How a Nanobody Meets a Mixed Patch on a Fimbrial Protein

How does one small binding surface satisfy a patch that is greasy in one place, negatively charged in another and polar around the edges? That is the problem posed by this site on a fimbrial protein from Pseudomonas chlororaphis, where nonpolar strand residues lie near an acidic side chain and loops rich in amides and glycine. The binder is a nanobody, a single antibody domain with three variable loops, CDR1 to CDR3. All structures and binding outcomes here are computed predictions; nothing has been measured.

Target, fimbrial protein (possibly one domain of it): MLGFSFPYLGGDKYYGLDHTFELIKLGDVAGGSFRFPDFSVMTSPDSMMGGFYDQKLNTFTFPTVNVAVSSCHVMGNNVLVKMGRVEAGSFRGQGSVSQDKDFSIDLQCNSGARINLTLDNSRQVNGYPGTIKLTSSGQSATGIGIQVLNASTGNRTPMPLGQPQMIGWAGNGSNSIKLAARYIQVANQVSGGKADGTLTFVLSYQ
Starting nanobody: DVQLQESGGGLVQAGGSLRLSCAASGSIFSIIMIGWWRQAPGKEREFVARILGGINIALADSVKGRFTISIDSAENTLALQMNRLKPEDTAVYYCFAVLNRQYWGQGTQVTVSS

Co-folded model of the target and the binder:
């Protein structure tokens, strides 16, 4: 039986999908080619917690199997973006934005992999792509959200929320997903206050 | 493709409980996000609850402490247990799932009478 789980902690950390086969050590079996009777590996993702789902995650097709284990690890503790101070009076109406603040999700990969990024949409601001609500408190600013942008090219476009986005091939070794964050005015009036937000994400293999 | 079908909606008195279910069909590998949104008449669709990455649960502030989201992995169903229901919980409740794209159910009506 093959099973795995990956904890997903509030947009801060995750690690890539790793498959662990229990290979009974009979001497020569390690990463590389080996022969088993053909079988499909059926697993449930962590999101389906509990018993087995009839969900195929990986397939080993015997008699010829090359075991490829692709994994990427997010480097560092939390991905912290310091937005700086922005004056409420600098906003000029709905859709008005603050200056971009670049950041990245840095990965260490043990082999090349095709990776998707999915940003949580549970706090989305409707009508404003890539935009999340601020953390609520009695001292929170109002009328603005935090917009996340794809900064991998010169064109900076909002990152869709709740949709897997292919970020391309992540090569062996160090990789970075280039992003940017900014405030965006989402209501007619802006009031000052704390303007913090948390965005949870998932990296998944393709 | 994934097809989602909600059930369990209905009429309930304020303070009562209701359990919604969402049956998923087809092959669902690596569910990235699965959950519930709702839409009251004349209002935008709003977030209720979701499970992200298998273990990360988020609930809307308005339902924290009253609603519980869970998965029955053997039946491949998502559940929303709604306790201490209020008239403002009246809405059409939509199941959603994210795999390679977003998938939505057709919705189930929940009506809470005062």
């Amino acid at each position: 039986m093959l099973g795995f789980s990956f904890p997903y902690l509030g947009g801060d950390k995750y690690y890539g999908l790793d498959h662990t086969f229990e290979l009974i050590k009979l001497g020569d079996v390690a990463g590389g080619s080996f022969r088993f009777p053909d079988f499909s590996v059926m697993t449930s993702p962590d999101s389906m917690m509990g018993g087995f789902y009839d969900q195929k995650l990986n397939t080993f097709t015997f008699p010829t199997v090359n075991v490829a284990v692709s994994s990427c690890h997010v480097m560092g503790n939390n991905v912290l973006v310091k937005m700086g101070r922005v004056e409420a009076g600098s906003f000029r109406g709905q859709g008005s934005v603050s200056q971009d603040k670049d950041f990245s999700i840095d990965l260490q990969c043990n082999s090349g992999a095709r990776i998707n990024l999915t940003l949580d949409n549970s706090r989305q601001v409707n009508g404003y792509p890539g935009t999340i609500k601020l953390t609520s408190s009695g001292q929170s600013a109002t009328g603005i959200g935090i917009q996340v942008l794809n900064a991998s090219t010169g064109n900076r476009t909002p990152m869709p929320l709740g949709q897997p986005q292919m970020i391309g091939w992540a090569g062996n070794g160090s990789n970075s997903i280039k992003l940017a964050a900014r405030y965006i005015q989402v209501a007619n009036q802006v009031s000052g206050g704390k303007a913090d937000g948390t965005l949870t994400f998932v990296l998944s293999y393709q | 493709d994934v097809q989602l079908q909600e059930s369990g909606g209905g009429l309930v008195q304020a303070g009562g409980s209701l359990r919604l279910s969402c049956a998923a069909s087809g092959s669902i590998f690596s569910i990235i996000m699965i959950g519930w949104w709702r839409q009251a008449p004349g209002k935008e669709r709003e977030f209720v609850a979701r499970i992200l990455g298998g273990i990360n649960i988020a609930l809307a502030d308005s339902v924290k402490g009253r609603f519980t989201i869970s998965i029955d992995s053997a039946e491949n169903t998502l559940a929303l247990q709604m306790n201490r229901l209020k008239p403002e919980d009246t809405a059409v409740y939509y199941c959603f799932a994210v795999l390679n794209r977003q998938y939505w159910g057709q919705g189930t009506q929940v009506t809470v009478s005062s």

Numbering runs sequentially along each chain, not by an antibody scheme. In the starting model, the binder's Ile32 (CDR1) and Leu52 (CDR2) both pack against the target's Val202, with Ile32 also on Thr118 and Leu52 on Thr200. Binder Arg50 (CDR2) forms a salt bridge with target Asp120. In CDR3, Val98 and Gln102 cover the target's Gly162 to Pro164 loop, while framework residues Trp37, Glu44, Arg45 and Phe47 meet target residues Asn121 to Asn126. This design is the first reference; each round starts from the current reference.

Round 1. Problem: Binder Asn56, in CDR2, has no steady contact with the target. The replacement swaps its polar amide for a nonpolar branched chain. Gain, loss or no change from N56I? Solution: Loss, and a large one by prediction. The model no longer places the binder with confidence, so there are no new contacts to read. Losing the polar group may be the trouble, though the old contacts don't show why. The reference stays.

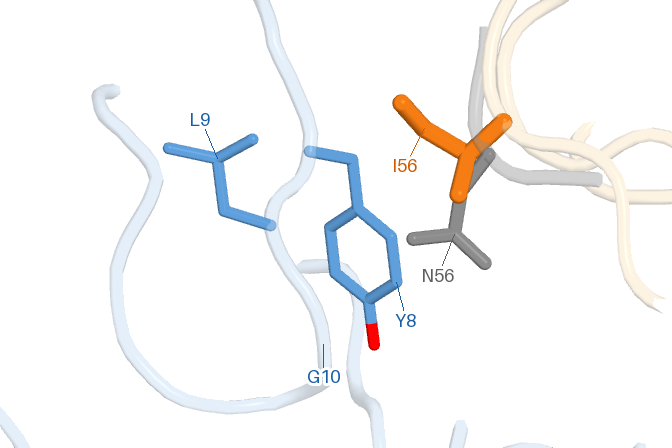
N56I, with the old side chain in gray, the new one in orange and target residues Tyr8, Leu9 and Gly10 in blue, laid onto the reference pose. Dashes in these pictures mark polar contacts in a single prediction; the text goes by what most predictions agree on, which may be fewer bonds.

Round 2. Problem: Two nonpolar binder residues change together: Ile32, which packs on target Thr118 and Val202, and Leu52, which packs on Thr200 and Val202. What happens to binding if we go with I32Y and L52K? Solution: Predicted binding gets much weaker, and the pose is lost. A charged lysine probably suits the surface near Val202 poorly, but the pair can't tell us which replacement does the harm. The reference stays.

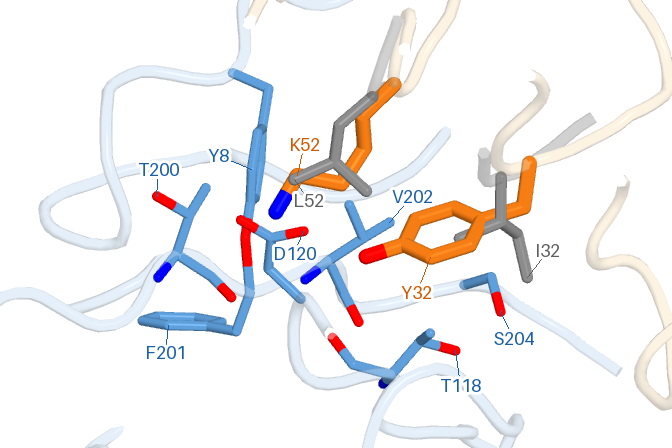
I32Y and L52K laid onto the reference pose, near target residues Thr118, Asp120, Thr200 and Val202.

Round 3. Problem: Binder Val98, in CDR3, packs on target Gly162 and Pro164. The replacement adds one carbon to a nonpolar side chain. True or false: V98I would boost the binder's affinity for the target. Solution: False; predicted affinity stays about level. Ile98 packs on the same two residues, although the pose shifts. The likely reason is that the two side chains are so alike in character. The reference stays.

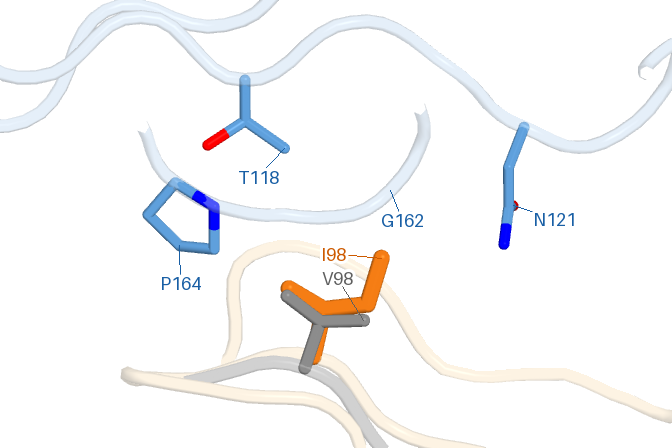
V98I beside target residues Thr118, Asn121, Gly162 and Pro164.

Round 4. Problem: Binder Gly54, in CDR2, has no side chain and no steady target contact. Methionine would give it a long, flexible one. Gain, loss or no change from G54M? Solution: No change worth noting is predicted. The pose moves, but Met54 finds no steady contact either, which fits the flat result. The reference stays.

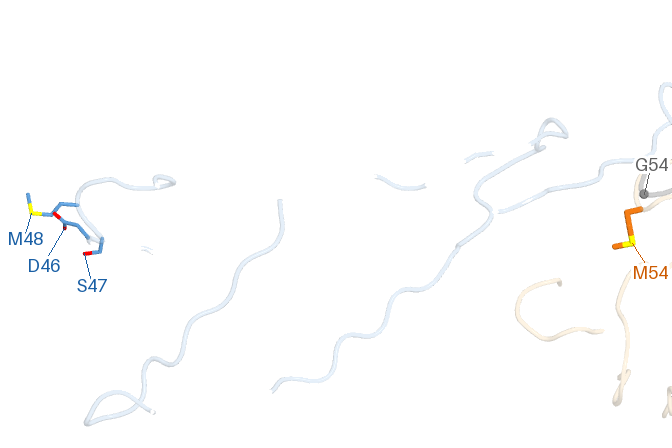
G54M, with target residues Asp46, Ser47 and Met48 drawn.

Round 5. Problem: Binder Arg50, in CDR2, holds the salt bridge to target Asp120. Isoleucine is nonpolar and uncharged. What happens to binding if we go with R50I? Solution: It weakens greatly, according to the model, and no trustworthy pose remains. Isoleucine can't pair with the negative charge of Asp120, which probably contributes to the loss. The reference stays.

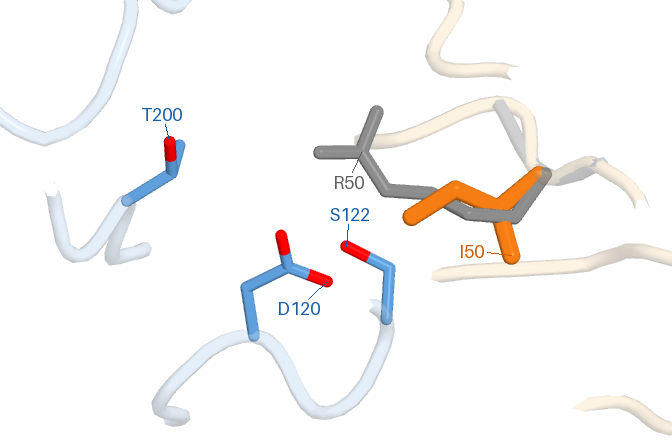
R50I laid onto the reference pose, near target residues Asp120, Ser122 and Thr200.

Round 6. Problem: Binder Ile32 packs on target Thr118 and Val202, while Gly53, in CDR2, only grazes Val202. One replacement removes a side chain and the other adds one. True or false: I32G together with G53M would boost the binder's affinity for the target. Solution: False; predicted affinity drops sharply, and the binding pose can't be assigned with confidence. Glycine gives up the nonpolar surface of Ile32, a plausible cause, but G53M may share the blame. The reference stays.

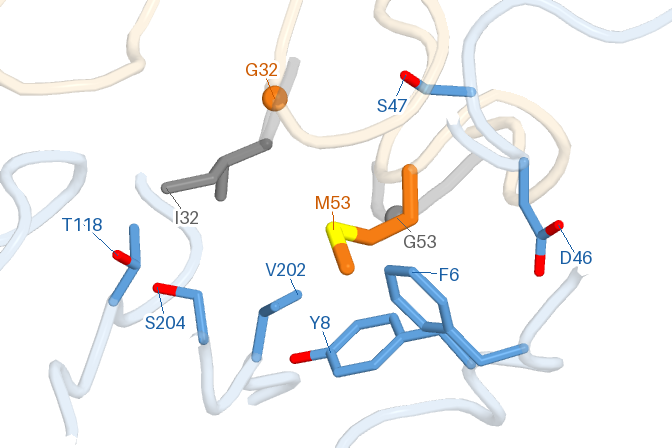
I32G and G53M laid onto the reference pose, near target residues Phe6, Thr118, Val202 and Ser204.

Round 7. Problem: Binder Asn56 returns, still without a steady target contact. Glutamine keeps the amide and lengthens the chain. Gain, loss or no change from N56Q? Solution: Roughly no change, the model suggests. Gln56 makes slight contact with target Thr200, but the pose shifts and binder Trp37 no longer packs on Asn121. Keeping a polar amide may be why this position tolerates glutamine better than isoleucine. The reference stays.

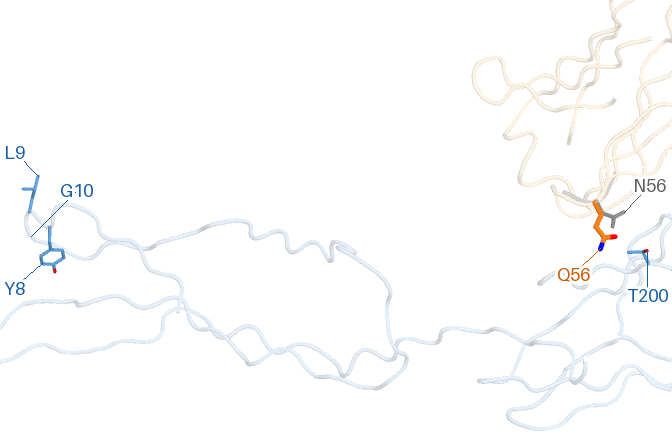
N56Q, with target residues Tyr8, Leu9, Gly10 and Thr200 drawn.

Round 8. Problem: Two CDR1 residues, Phe29 and Ile31, have no steady target contact. One replacement brings in a positive charge; the other trims a nonpolar chain slightly. What happens to binding if we go with F29R and I31V? Solution: It improves, in the model's estimate. Neither Arg29 nor Val31 makes a steady contact, though the pose shifts. The contacts leave the gain unexplained, and the two effects can't be separated. Both replacements are carried forward in the new reference.

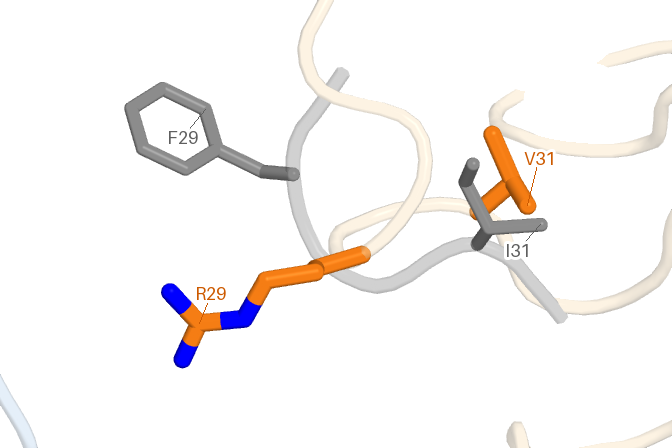
F29R and I31V, with the old binder laid onto the new pose and no target residue close enough to draw.

Round 9. Problem: In CDR3, binder Phe96 lightly touches target Asn121. The side chain of Gln102 hydrogen-bonds to the backbone of Gly162 and packs on Gly162 and Gln163. Both become the small, polar threonine. True or false: F96T with Q102T would boost the binder's affinity for the target. Solution: False; affinity is predicted to go down. Thr96 has no steady contact, and Thr102 only brushes Gly162 and Gln163. New contacts appear elsewhere, from binder Met33 to Gly162 and from binder Asp61 to target Arg123 as a salt bridge, yet they don't make up the difference. The shorter side chains probably reach less of the target, but the two replacements are not told apart. The reference stays.

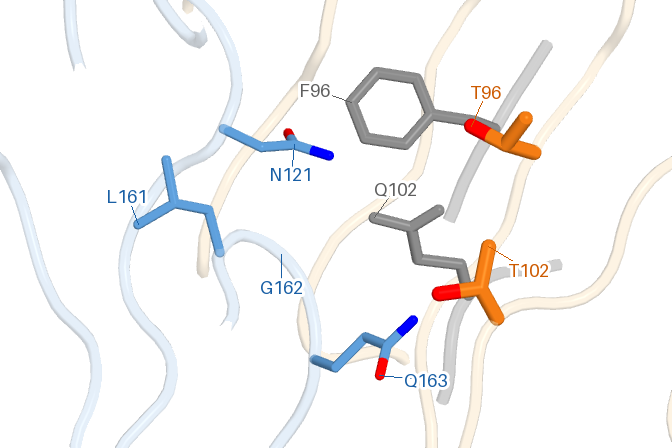
F96T and Q102T beside target residues Asn121, Leu161, Gly162 and Gln163.

Round 10. Problem: Binder Arg50 pairs with target Asp120, and Leu52 packs on Thr200 and Val202. Lysine keeps the positive charge at 50, while aspartate puts a negative one at 52. Gain, loss or no change from R50K and L52D? Solution: A large loss is predicted, with no dependable pose. An acidic side chain near Val202 and Asp120 looks unfavorable, but this pair alone doesn't show how much each replacement costs. The reference stays.

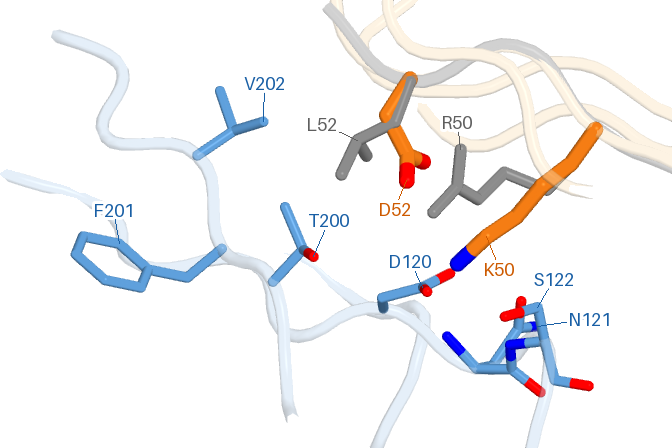
R50K and L52D laid onto the reference pose, near target residues Asp120, Thr200, Phe201 and Val202.

Round 11. Problem: Binder Gly53 has no steady target contact in the current reference. Tyrosine would add a large aromatic ring and a hydroxyl. What happens to binding if we go with G53Y? Solution: Binding gets weaker, the prediction says. Yet Tyr53 packs on target Val202, and its side chain hydrogen-bonds to the backbone of Leu203. The added contacts don't explain the loss; perhaps so bulky a group carries a cost here. The reference stays.

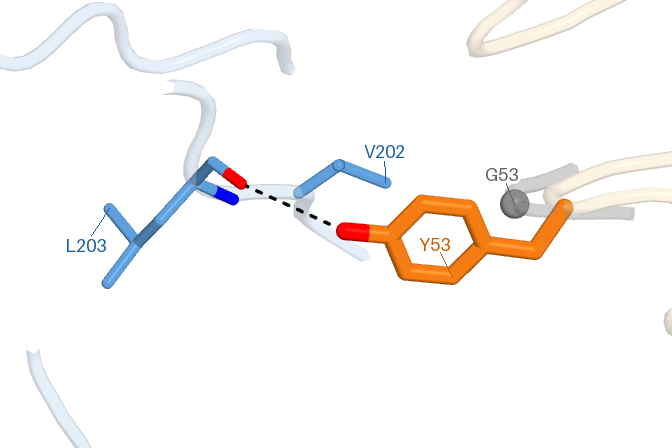
G53Y beside target residues Val202 and Leu203.

Round 12. Problem: Binder Leu52 packs on target Thr200 and Val202. Methionine is also nonpolar, but longer and more flexible. True or false: L52M would boost the binder's affinity for the target. Solution: True; predicted affinity goes up. Met52 packs on Thr118, Asp120, Thr200, Phe201 and Val202, while the hydrogen bond from binder Arg45's backbone to Asn126 disappears. The wider reach of a flexible nonpolar chain probably helps. L52M joins the reference.

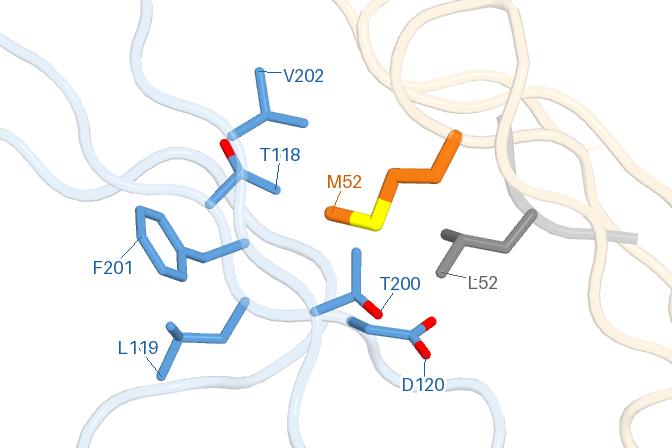
L52M beside target residues Thr118, Asp120, Thr200, Phe201 and Val202.

Round 13. Problem: Binder Ile32 packs on target Thr118 and Val202. Serine is smaller and polar. Gain, loss or no change from I32S? Solution: Loss, by prediction. Ser32 still packs on the same two residues, and binder Met52 adds Leu119. The likely reason is that serine offers less nonpolar surface, even though the list of neighbors survives. The reference stays.

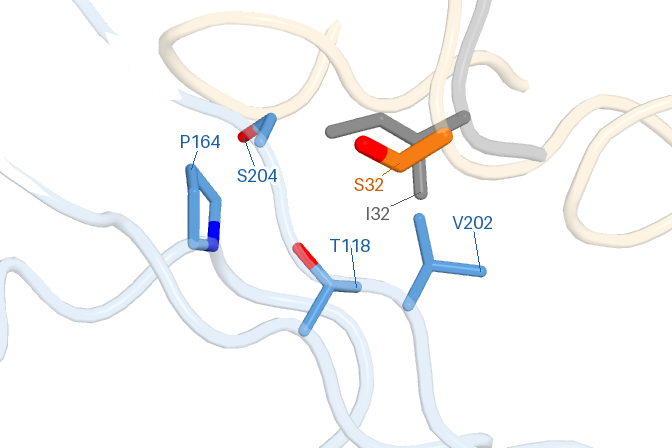
I32S beside target residues Thr118, Pro164, Val202 and Ser204.

Round 14. Problem: Binder Arg50 forms its salt bridge with target Asp120. Here the replacement is lysine alone, with the charge kept. What happens to binding if we go with R50K? Solution: The model expects it to become far weaker. Lys50 still forms the salt bridge and packs on Asp120, so the contacts don't explain so large a drop. Positive charge alone seems not to be enough here. The reference stays.

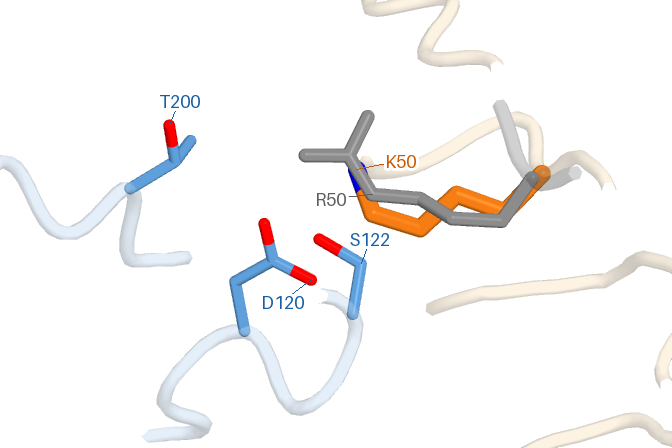
R50K beside target residues Asp120, Ser122 and Thr200.

Round 15. Problem: Binder Met33, in CDR1, lightly touches target Leu119, Asp120, Asn121 and Gly162. Isoleucine is nonpolar too, but branched and less flexible. True or false: M33I would boost the binder's affinity for the target. Solution: True; affinity is expected to rise. Ile33 makes similarly light contacts, with Thr118 in place of Leu119. So small a change doesn't account for the gain, though a stiffer side chain may suit the spot. M33I joins the reference.

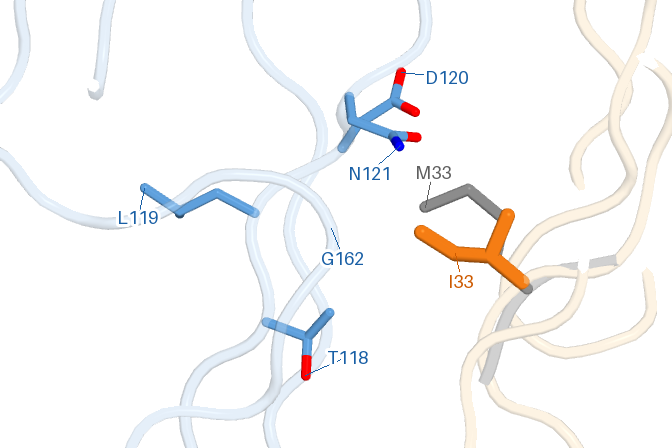
M33I, with the old binder laid onto the new pose, near target residues Thr118, Leu119, Asp120, Asn121 and Gly162.

The last reference is the best design overall. It carries F29R, I31V, M33I and L52M, and its predicted affinity is far better than the starting design's.

Final nanobody: DVQLQESGGGLVQAGGSLRLSCAASGSIRSVIIIGWWRQAPGKEREFVARIMGGINIALADSVKGRFTISIDSAENTLALQMNRLKPEDTAVYYCFAVLNRQYWGQGTQVTVSS

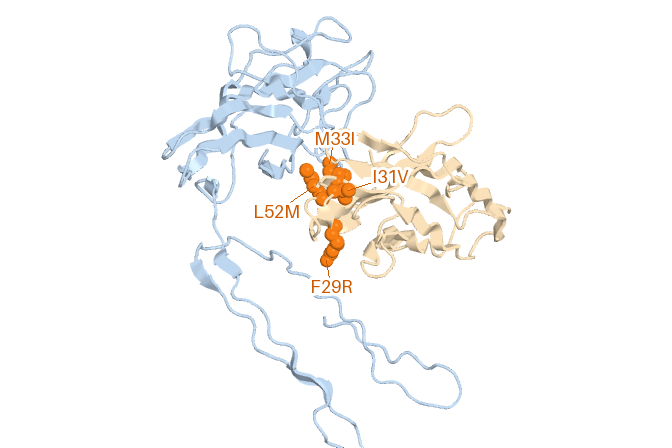
The whole final complex, with the target in pale blue, the binder in pale orange and the side chains that differ from the start as orange spheres.

What does this target want from a binder? The predictions favor a nonpolar pair at binder positions 32 and 52, facing target Thr118 and Val202. Isoleucine is the best residue tried at 32, where serine alone costs affinity. At 52, methionine beats leucine, while lysine and aspartate appear only in failed pairs. Position 50 favors arginine opposite Asp120, since neither isoleucine nor lysine replaces it. In CDR3, a nonpolar residue at 98 suits Gly162 and Pro164, with valine and isoleucine about equal. Keeping Phe96 and Gln102 is the safer choice, though they were only changed together.

Positions with little contact still matter. Position 56 accepts either amide but not isoleucine, position 33 prefers isoleucine to methionine, and the benefit of Arg29 with Val31 remains unexplained. The things to avoid are charge at 52, lost nonpolar surface at 32 and bulk at 53, where tyrosine gains contacts and still loses predicted affinity. More contacts don't guarantee a better binder.